Biochemist: The target is a response regulator receiver protein from Candidatus Halobonum tyrrellensis, possibly just one domain: MLIVDDDPGVRDLHAAFLDPDYRVVTADTGDRALDLFDATVDVVLLDRQLGRSTGREVLDRIRDRGFDCRVAMVSALPFDADVADAPIDDYLTKPVSREQLAGTVDRLLARDGRGRRRTGRSDPSAR

The starting nanobody, numbered sequentially rather than by an antibody scheme, is: DVQLVESGGGLVQPGGSLRLSCAASESLSGLGIMAWYRQGPGEQRELVAVITSFGQTAYADSVKGRFTISRDNAKNMVYLLMSNLRPEDTAVYYCNRRYRDPWGQGTQVTVSS

Computed backbone of the complex, before any changes:
Amino acid sequence: MLIVDDDPGVRDLHAAFLDPDYRVVTADTGDRALDLFDATVDVVLLDRQLGRSTGREVLDRIRDRGFDCRVAMVSALPFDADVADAPIDDYLTKPVSREQLAGTVDRLLARDGRGRRRTGRSDPSAR
Amino acid sequence: DVQLVESGGGLVQPGGSLRLSCAASESLSGLGIMAWYRQGPGEQRELVAVITSFGQTAYADSVKGRFTISRDNAKNMVYLLMSNLRPEDTAVYYCNRRYRDPWGQGTQVTVSS
């Protein structure tokens, strides 16, 4: 899974919440996120504001490439009409607890019941 | 895979109220964002209201202040409380997960004097 957030403290904290149970890759910019992204990424945790770019721009680029991965936005900005039509699977407002973040990821991975959307990358020890 | 069944529509006078219900075939807590859409005669389907897993909501400008979306994850239900209904709210209303699920049959709301 991929975490995209330009705040290093938030990025490290969220990765620590998930790292024992998931293979986590992090990016600090939209451009770096798109460079790291491929078909093996099943969940993206995406900050709405990314300095030089926006999470919405990253999301649009992922979808334009034909990827159907699960996306949750994680942002200090409240959920509003500007993102209500975005092709995201959930939205979390910072600060986010370990339980909220891990629970969201678990739900997004568990509900990927279609074979094409389930990548089979659930065992980090077996690379 | 997930079936969503809409109900609670009907004929109502202008200024009236209705509560629409959406029953999910699977655990609603696992479905994430849920939304109500509507499609009037000869129109494109439009987003009406959205609710996240954590209860955050957003509304189309045309219904803001009149409609309230809510969810009950324990009962696997999503609701749309519609107040101060107007003739332009006449439509078939659909519950859906942001186009990830097949559209249901919807529920007809008709606002007419």

How does it sit?

Structural biologist: Every structure and effect here comes from computation, not measurement. The binder's Ile33 pairs backbones with target Asp89, while its Ser53 hydrogen-bonds to Asp90. Its Val50, Thr52, Gln56 and Ala58 gather around target Phe79, and its Arg100 reaches Asp68 and Asp89. Each trial is compared with the parent sequence, the best so far.

Biochemist: Does p.Gly30Ser tighten or loosen binding?

Structural biologist: Seemingly neither, in the prediction. Gly30 in CDR1 has a backbone hydrogen bond to target Arg111, whereas serine only grazes Arg107 and Arg111. That bond looks dispensable, and the parent sequence stays.

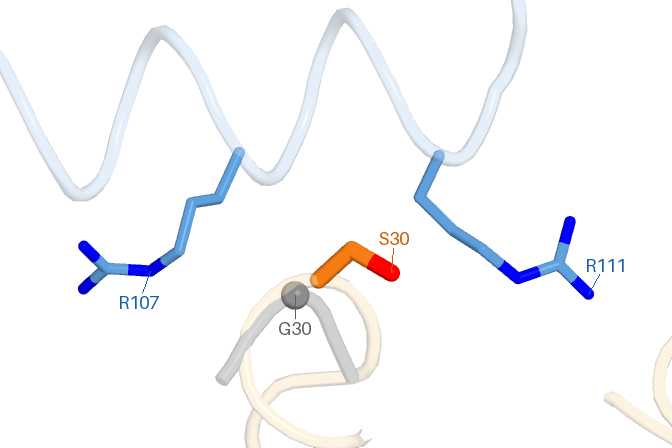
Binder p.Gly30Ser near target Arg107 and Arg111, with old side chains gray, new ones orange and target residues blue. These views use one predicted model apiece and draw its polar contacts as dashes; some don't hold up in repeat predictions, and the text doesn't count them.

Biochemist: How would you classify p.Arg100Gln?

Structural biologist: Detrimental to predicted affinity. This CDR3 arginine forms salt bridges with target Asp68 and Asp89 and bonds to the Cys69 backbone, despite like charges at Arg63 and Arg70. Neutral glutamine cannot form salt bridges, and the variant has no reliable placement.

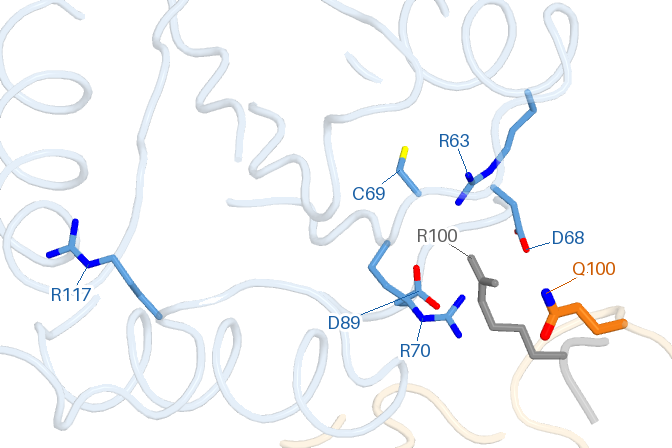
Binder p.Arg100Gln near target Asp68, Arg70 and Asp89.

Biochemist: Is binding better after p.Ile33Thr?

Structural biologist: No, it is predicted to be far worse. Ile33 in CDR1 lies against target Ile88, Asp89 and Asp90; with threonine, the docking becomes uncertain. A smaller, polar side chain probably gives the backbone pairing too little support.

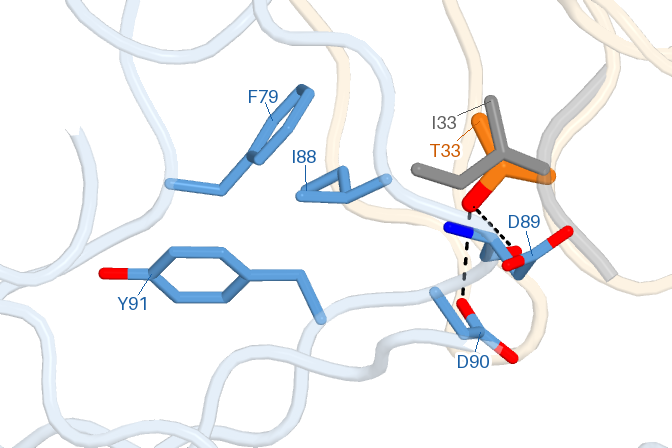
Binder p.Ile33Thr near target Ile88, Asp89 and Asp90.

Biochemist: What does p.Ala58Lys do?

Structural biologist: It boosts predicted binding. Alanine in CDR2 touches target Phe79 and Asp80, and lysine extends to Ala81 and Ala84, plausibly covering more of this acidic loop. Binder Glu26 also gains a salt bridge to target Arg111. This becomes the parent sequence.

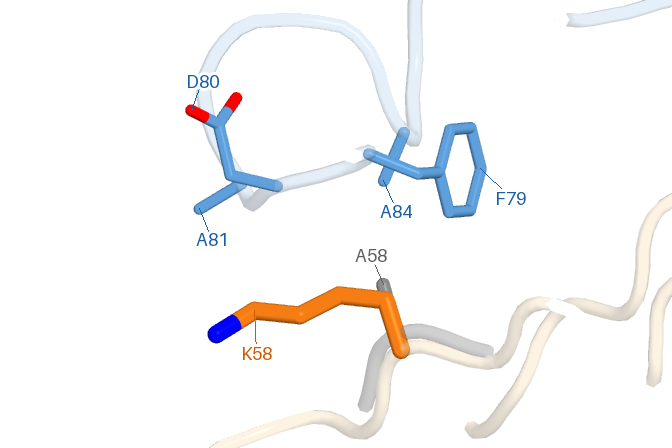
Binder p.Ala58Lys near target Phe79, Asp80, Ala81 and Ala84.

Biochemist: Does p.Lys58Arg weaken or strengthen binding?

Structural biologist: Neither; modelled binding is about steady. Arginine covers the same target residues, so either long, positive side chain seems to serve. Lysine stays.

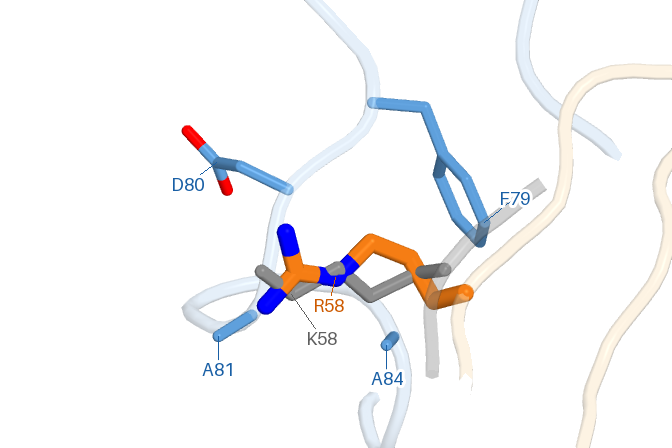
Binder p.Lys58Arg near target Phe79, Asp80, Ala81 and Ala84.

Biochemist: Is binding tighter or looser with p.Arg98Asn?

Structural biologist: Tighter, by the look of the prediction. Arg98 in CDR3 bonds to the target backbone at Ala84 and Ala86 and rests against Asp85. Asparagine bonds to the backbone at Ala86 and Ile88, perhaps fitting this loop more compactly. It is carried forward, although binder Glu26 and Ser29 lose their links to target Arg111 and Arg107.

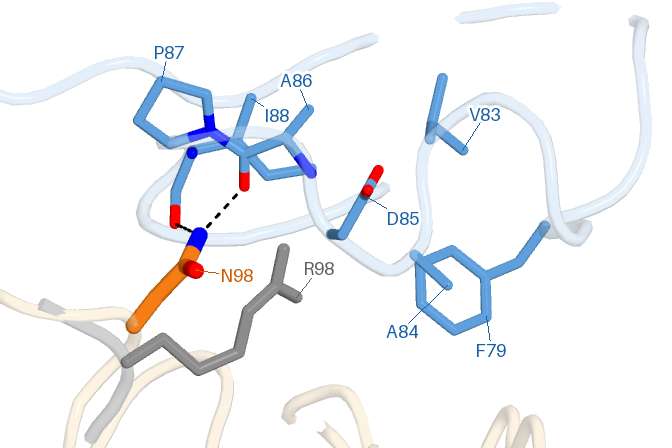
Binder p.Arg98Asn beside the target loop from Ala84 to Ile88.

Biochemist: On this parent sequence, is p.Arg100Gln enhancing, neutral or detrimental?

Structural biologist: Detrimental, as predicted before. Glutamine hydrogen-bonds to target Asp89 and touches Arg114, but gives up arginine's salt bridges and its backbone bonds to Asp68 and Cys69. Binder Ser29 regains its bond to target Arg107, apparently without compensating.

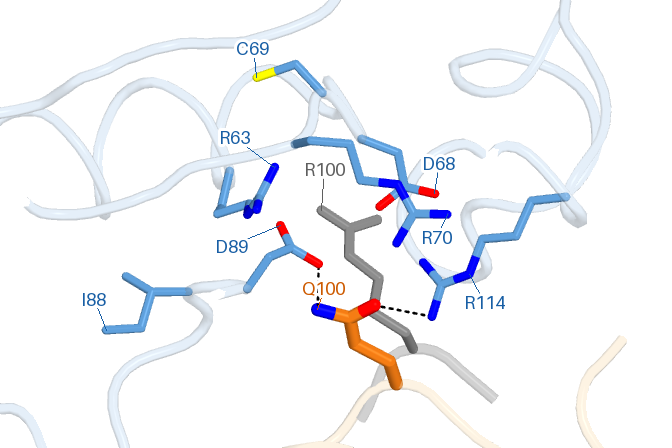
Binder p.Arg100Gln near target Asp68, Asp89 and Arg114.

Biochemist: Does p.Thr52Leu make binding better?

Structural biologist: No, much worse in the model. Thr52 in CDR2 sits against target Phe79, and the leucine variant finds no convincing fit. Leucine often suits aromatic neighbors, so space may be limiting here.

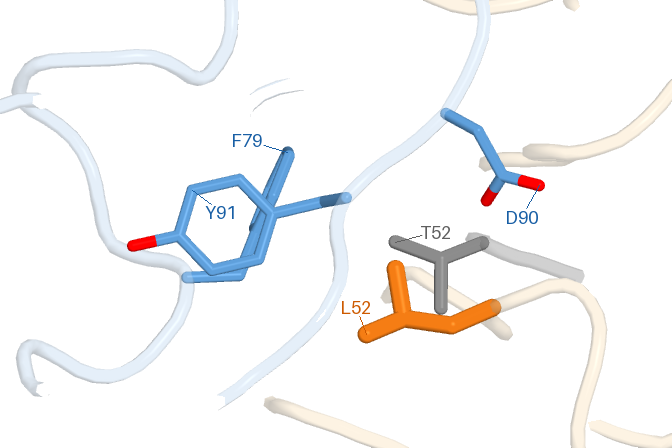
Binder p.Thr52Leu near target Phe79, Asp90 and Tyr91.

Biochemist: How does p.Thr52Leu + p.Thr57Ile + p.Arg100Tyr change binding?

Structural biologist: It severely erodes predicted binding. Thr52's contact with target Phe79 and Arg100's salt bridges are both at stake, while Thr57 in CDR2 only brushes Phe79. The new arrangement is uncertain. Leu52 is damaging enough alone, so this says little about the others.

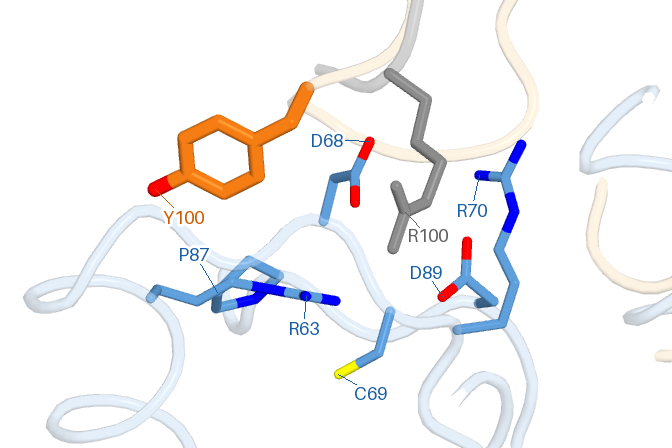
The binder's p.Arg100Tyr substitution near target Asp68, Arg70 and Asp89.

Biochemist: Does p.Gly32Leu + p.Thr52Lys + p.Ser53Gly weaken or strengthen it?

Structural biologist: It greatly weakens predicted binding, leaving no dependable pose. Gly32 in CDR1 skims target Asp89 and Asp90, Thr52 meets Phe79, and Ser53 in CDR2 bonds to Asp90. Added bulk or the missing serine hydroxyl could be responsible; the effects cannot be separated.

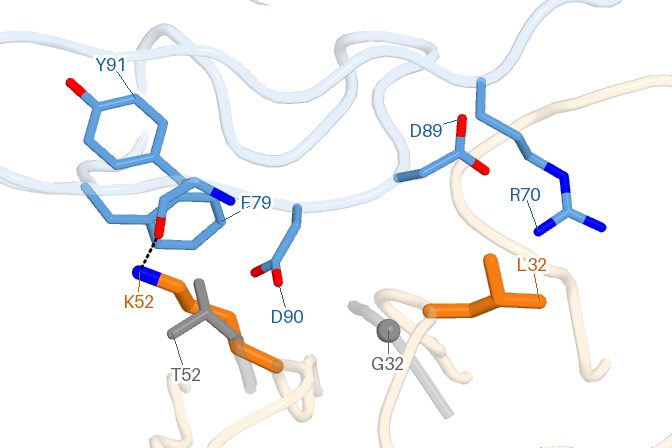
Binder p.Thr52Lys and p.Gly32Leu near target Phe79, Asp89 and Asp90.

Biochemist: Is the interface tightened or loosened by p.Asn98Ile?

Structural biologist: Loosened, the prediction suggests. Isoleucine trades asparagine's bonds to the target backbone at Ala86 and Ile88 for contact with Pro87, and binder Lys58 loses touch with target Ala81. Its branched bulk may sit awkwardly against the loop.

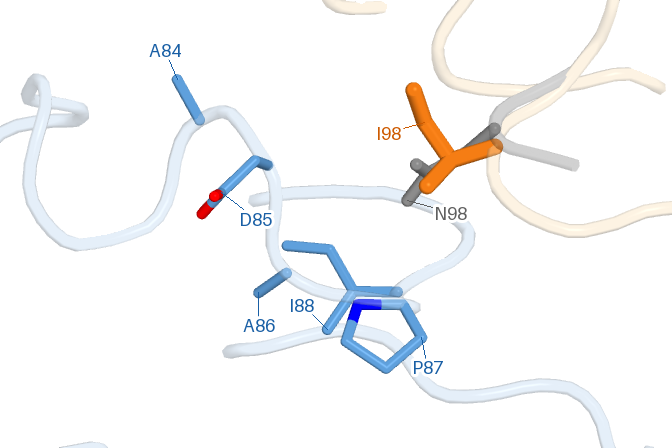
Binder p.Asn98Ile near target Ala86, Pro87 and Ile88.

Biochemist: How would you class p.Thr52Ser + p.Phe54Val + p.Arg97Glu?

Structural biologist: Strongly detrimental to computed affinity, with no trustworthy docking. In CDR2, Thr52 meets target Phe79, and Phe54 meets target Leu92 and Gln100; both shrink. Arg97 in CDR3, which has no stable contact in the parent sequence, reverses charge. Lost packing is plausible, but no substitution is isolated.

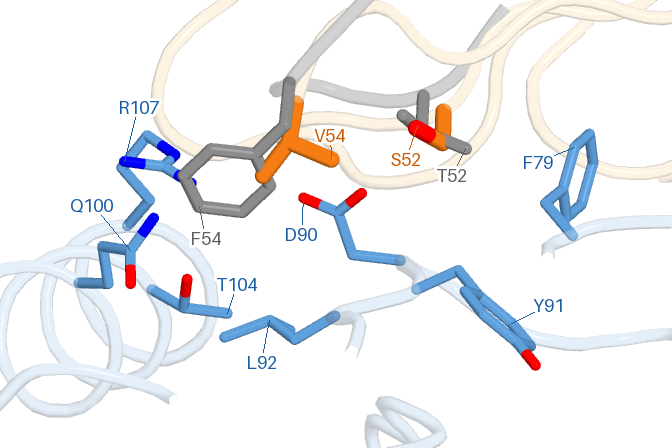
Binder p.Phe54Val and p.Thr52Ser, overlaid on the parent pose, near target Phe79, Leu92 and Gln100.

Biochemist: Is binding better after p.Gly30Ser + p.Ile33Leu + p.Tyr99Arg?

Structural biologist: Better, yes, as modelled. Tyr99 in CDR3 has no lasting contact, whereas arginine forms a salt bridge with target Asp85. Leu33 keeps the backbone pairing with target Asp89 and contact with Ile88, though not with Phe79 or Asp90. Binder position 30, formerly grazing target Arg107, joins binder Leu31 in backbone bonds to target Arg70, and binder Asn98 settles against target Ile88. All three substitutions are carried forward, and none can claim the credit alone.

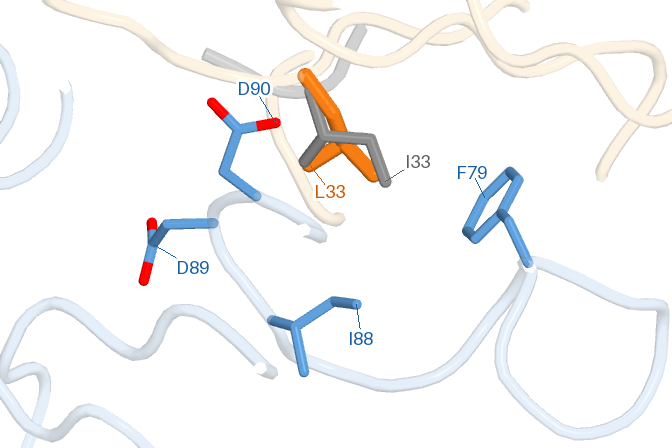
The binder's p.Ile33Leu substitution near target Phe79, Ile88, Asp89 and Asp90.

Biochemist: Briefly, what does p.Arg100His do?

Structural biologist: It sharply erodes predicted binding. Histidine, shorter and mostly neutral, offers a hydrogen bond to target Asp89 in place of the salt bridge, and misses the Asp68 and Cys69 backbone. Binder Ser30 and Leu31 also release target Arg70, suggesting that these contacts depend on one another.

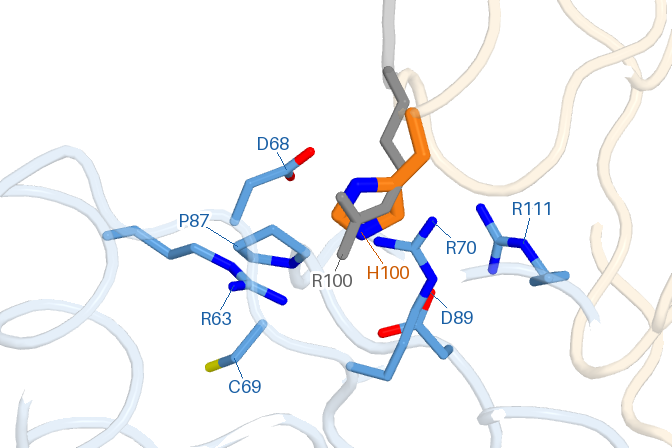
Binder p.Arg100His near target Asp68, Cys69, Arg70 and Asp89.

Biochemist: Does p.Arg100Tyr alone weaken or strengthen binding?

Structural biologist: It weakens it, in the model. Tyrosine lies against target Arg70 and hydrogen-bonds to it, but abandons Asp68, Cys69 and Asp89. The CDR1 bonds to target Arg70 go too, although binder Gln56 gains one to the backbone of target Tyr91. Arginine's charge and reach seem hard to replace.

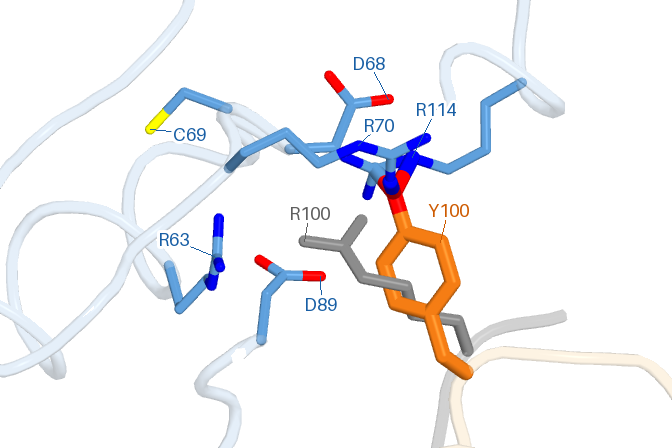
Binder p.Arg100Tyr near target Asp68, Arg70 and Asp89.

Biochemist: Is binding tightened or loosened with p.Arg99Pro?

Structural biologist: Much loosened, going by the prediction. The salt bridge to target Asp85 disappears, and proline scarcely reaches Pro87. Binder Asn98 loses its packing against target Pro87, and CDR1 its bonds to Arg70, so proline's rigid backbone may also distort CDR3.

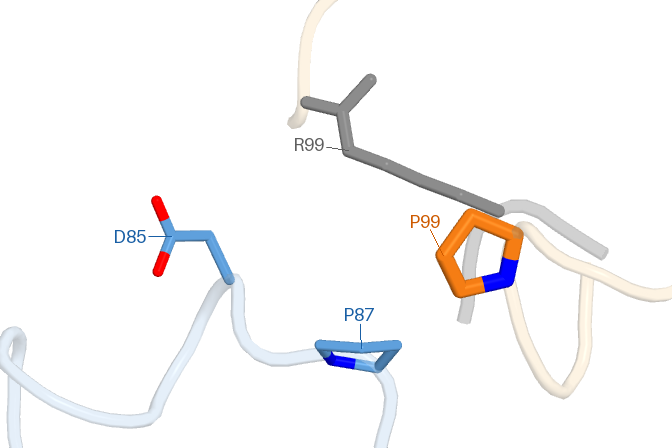
Binder p.Arg99Pro near target Asp85 and Pro87.

Biochemist: Enhancing, neutral or detrimental: p.Ser29Thr + p.Ser30Ala + p.Thr52Lys?

Structural biologist: Highly detrimental to predicted affinity. In the parent sequence, Ser29 in CDR1 touches target Arg107, Ser30 bonds to Arg70, and Thr52 meets Phe79; the variant cannot be placed with confidence. Crowding at position 52 would fit the leucine result, but the CDR1 substitutions may contribute.

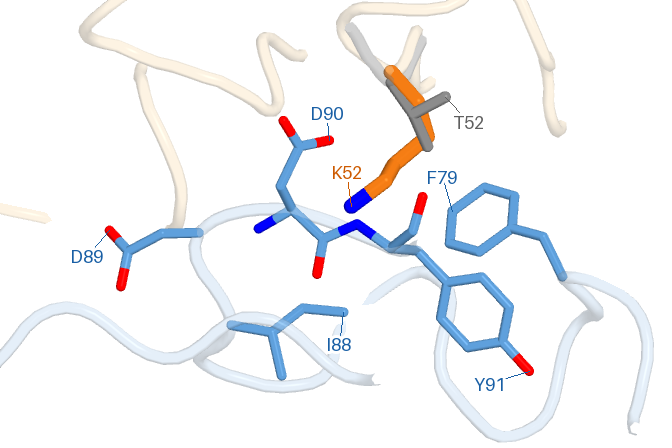
The binder's p.Thr52Lys substitution, overlaid on the parent pose, near target Phe79, Asp90 and Tyr91.

Biochemist: Is binding better after p.Asn98Ala, or not?

Structural biologist: Better, the model says. Asparagine packs against target Pro87 and Ile88 and bonds to their backbone, while alanine simply touches Pro87. The contacts do not explain the gain, though the arginine and isoleucine results also suggest that small size helps. This becomes the parent sequence.

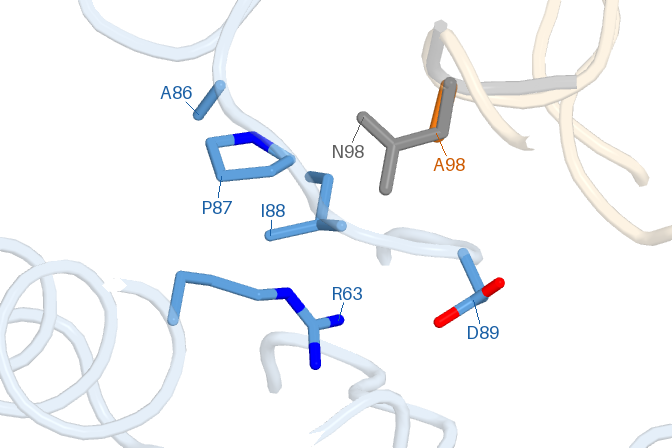
Binder p.Asn98Ala near target Ala86, Pro87 and Ile88.

Biochemist: How does p.Glu26Asn change binding?

Structural biologist: It leaves predicted binding about as is. Glu26 in CDR1 has no persistent contact by now, and asparagine's contact with target Asp112 seems to add little. Glutamate stays.

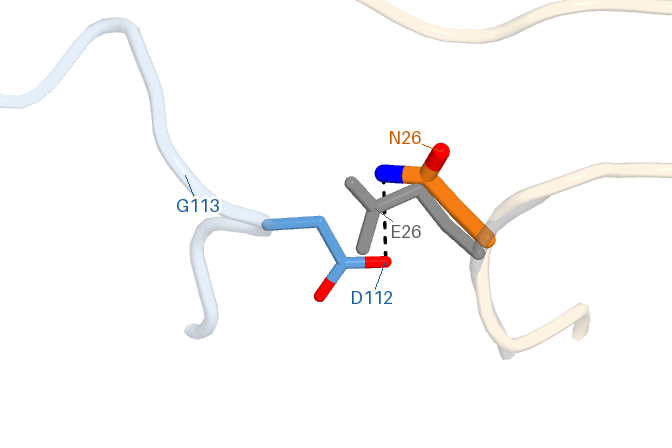
Binder p.Glu26Asn near target Asp112 and Gly113.

Biochemist: Which design is best overall?

Structural biologist: The one carrying p.Gly30Ser + p.Ile33Leu + p.Ala58Lys + p.Arg98Ala + p.Tyr99Arg. It has a confidently modelled interface and is predicted to bind far better than the start: DVQLVESGGGLVQPGGSLRLSCAASESLSSLGLMAWYRQGPGEQRELVAVITSFGQTKYADSVKGRFTISRDNAKNMVYLLMSNLRPEDTAVYYCNRARRDPWGQGTQVTVSS

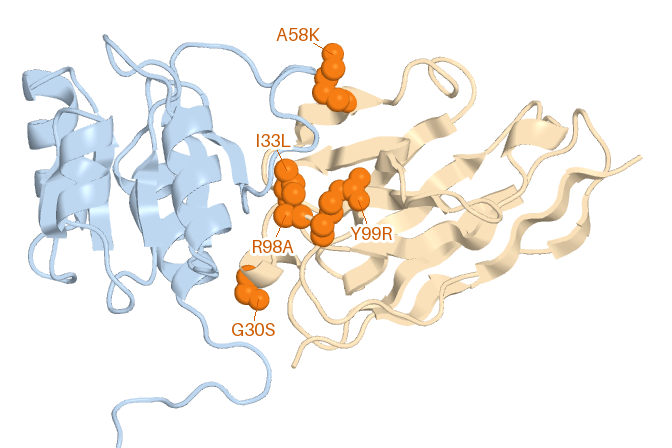
The final complex, with the target pale blue, the binder pale orange and side chains that differ from the start as orange spheres.

Biochemist: So what does this target want from a binder?

Structural biologist: The predictions favor positive side chains along its acidic patches: arginine at binder position 100 for target Asp68 and Asp89, arginine at 99 for Asp85, and lysine or arginine at 58 along the Phe79 to Ala84 loop. They favor isoleucine or leucine at binder position 33, where the backbone pairs with target Asp89, threonine at 52 against Phe79, and a small residue at 98 beside Pro87. Binder Ser53 and Phe54 also hold contacts, with target Asp90 and Leu92, but are never changed alone. Binder positions 26 and 30 appear more forgiving. The predictions argue against threonine at 33, bulk at 52 or 98, proline at 99, and glutamine, histidine or tyrosine at 100.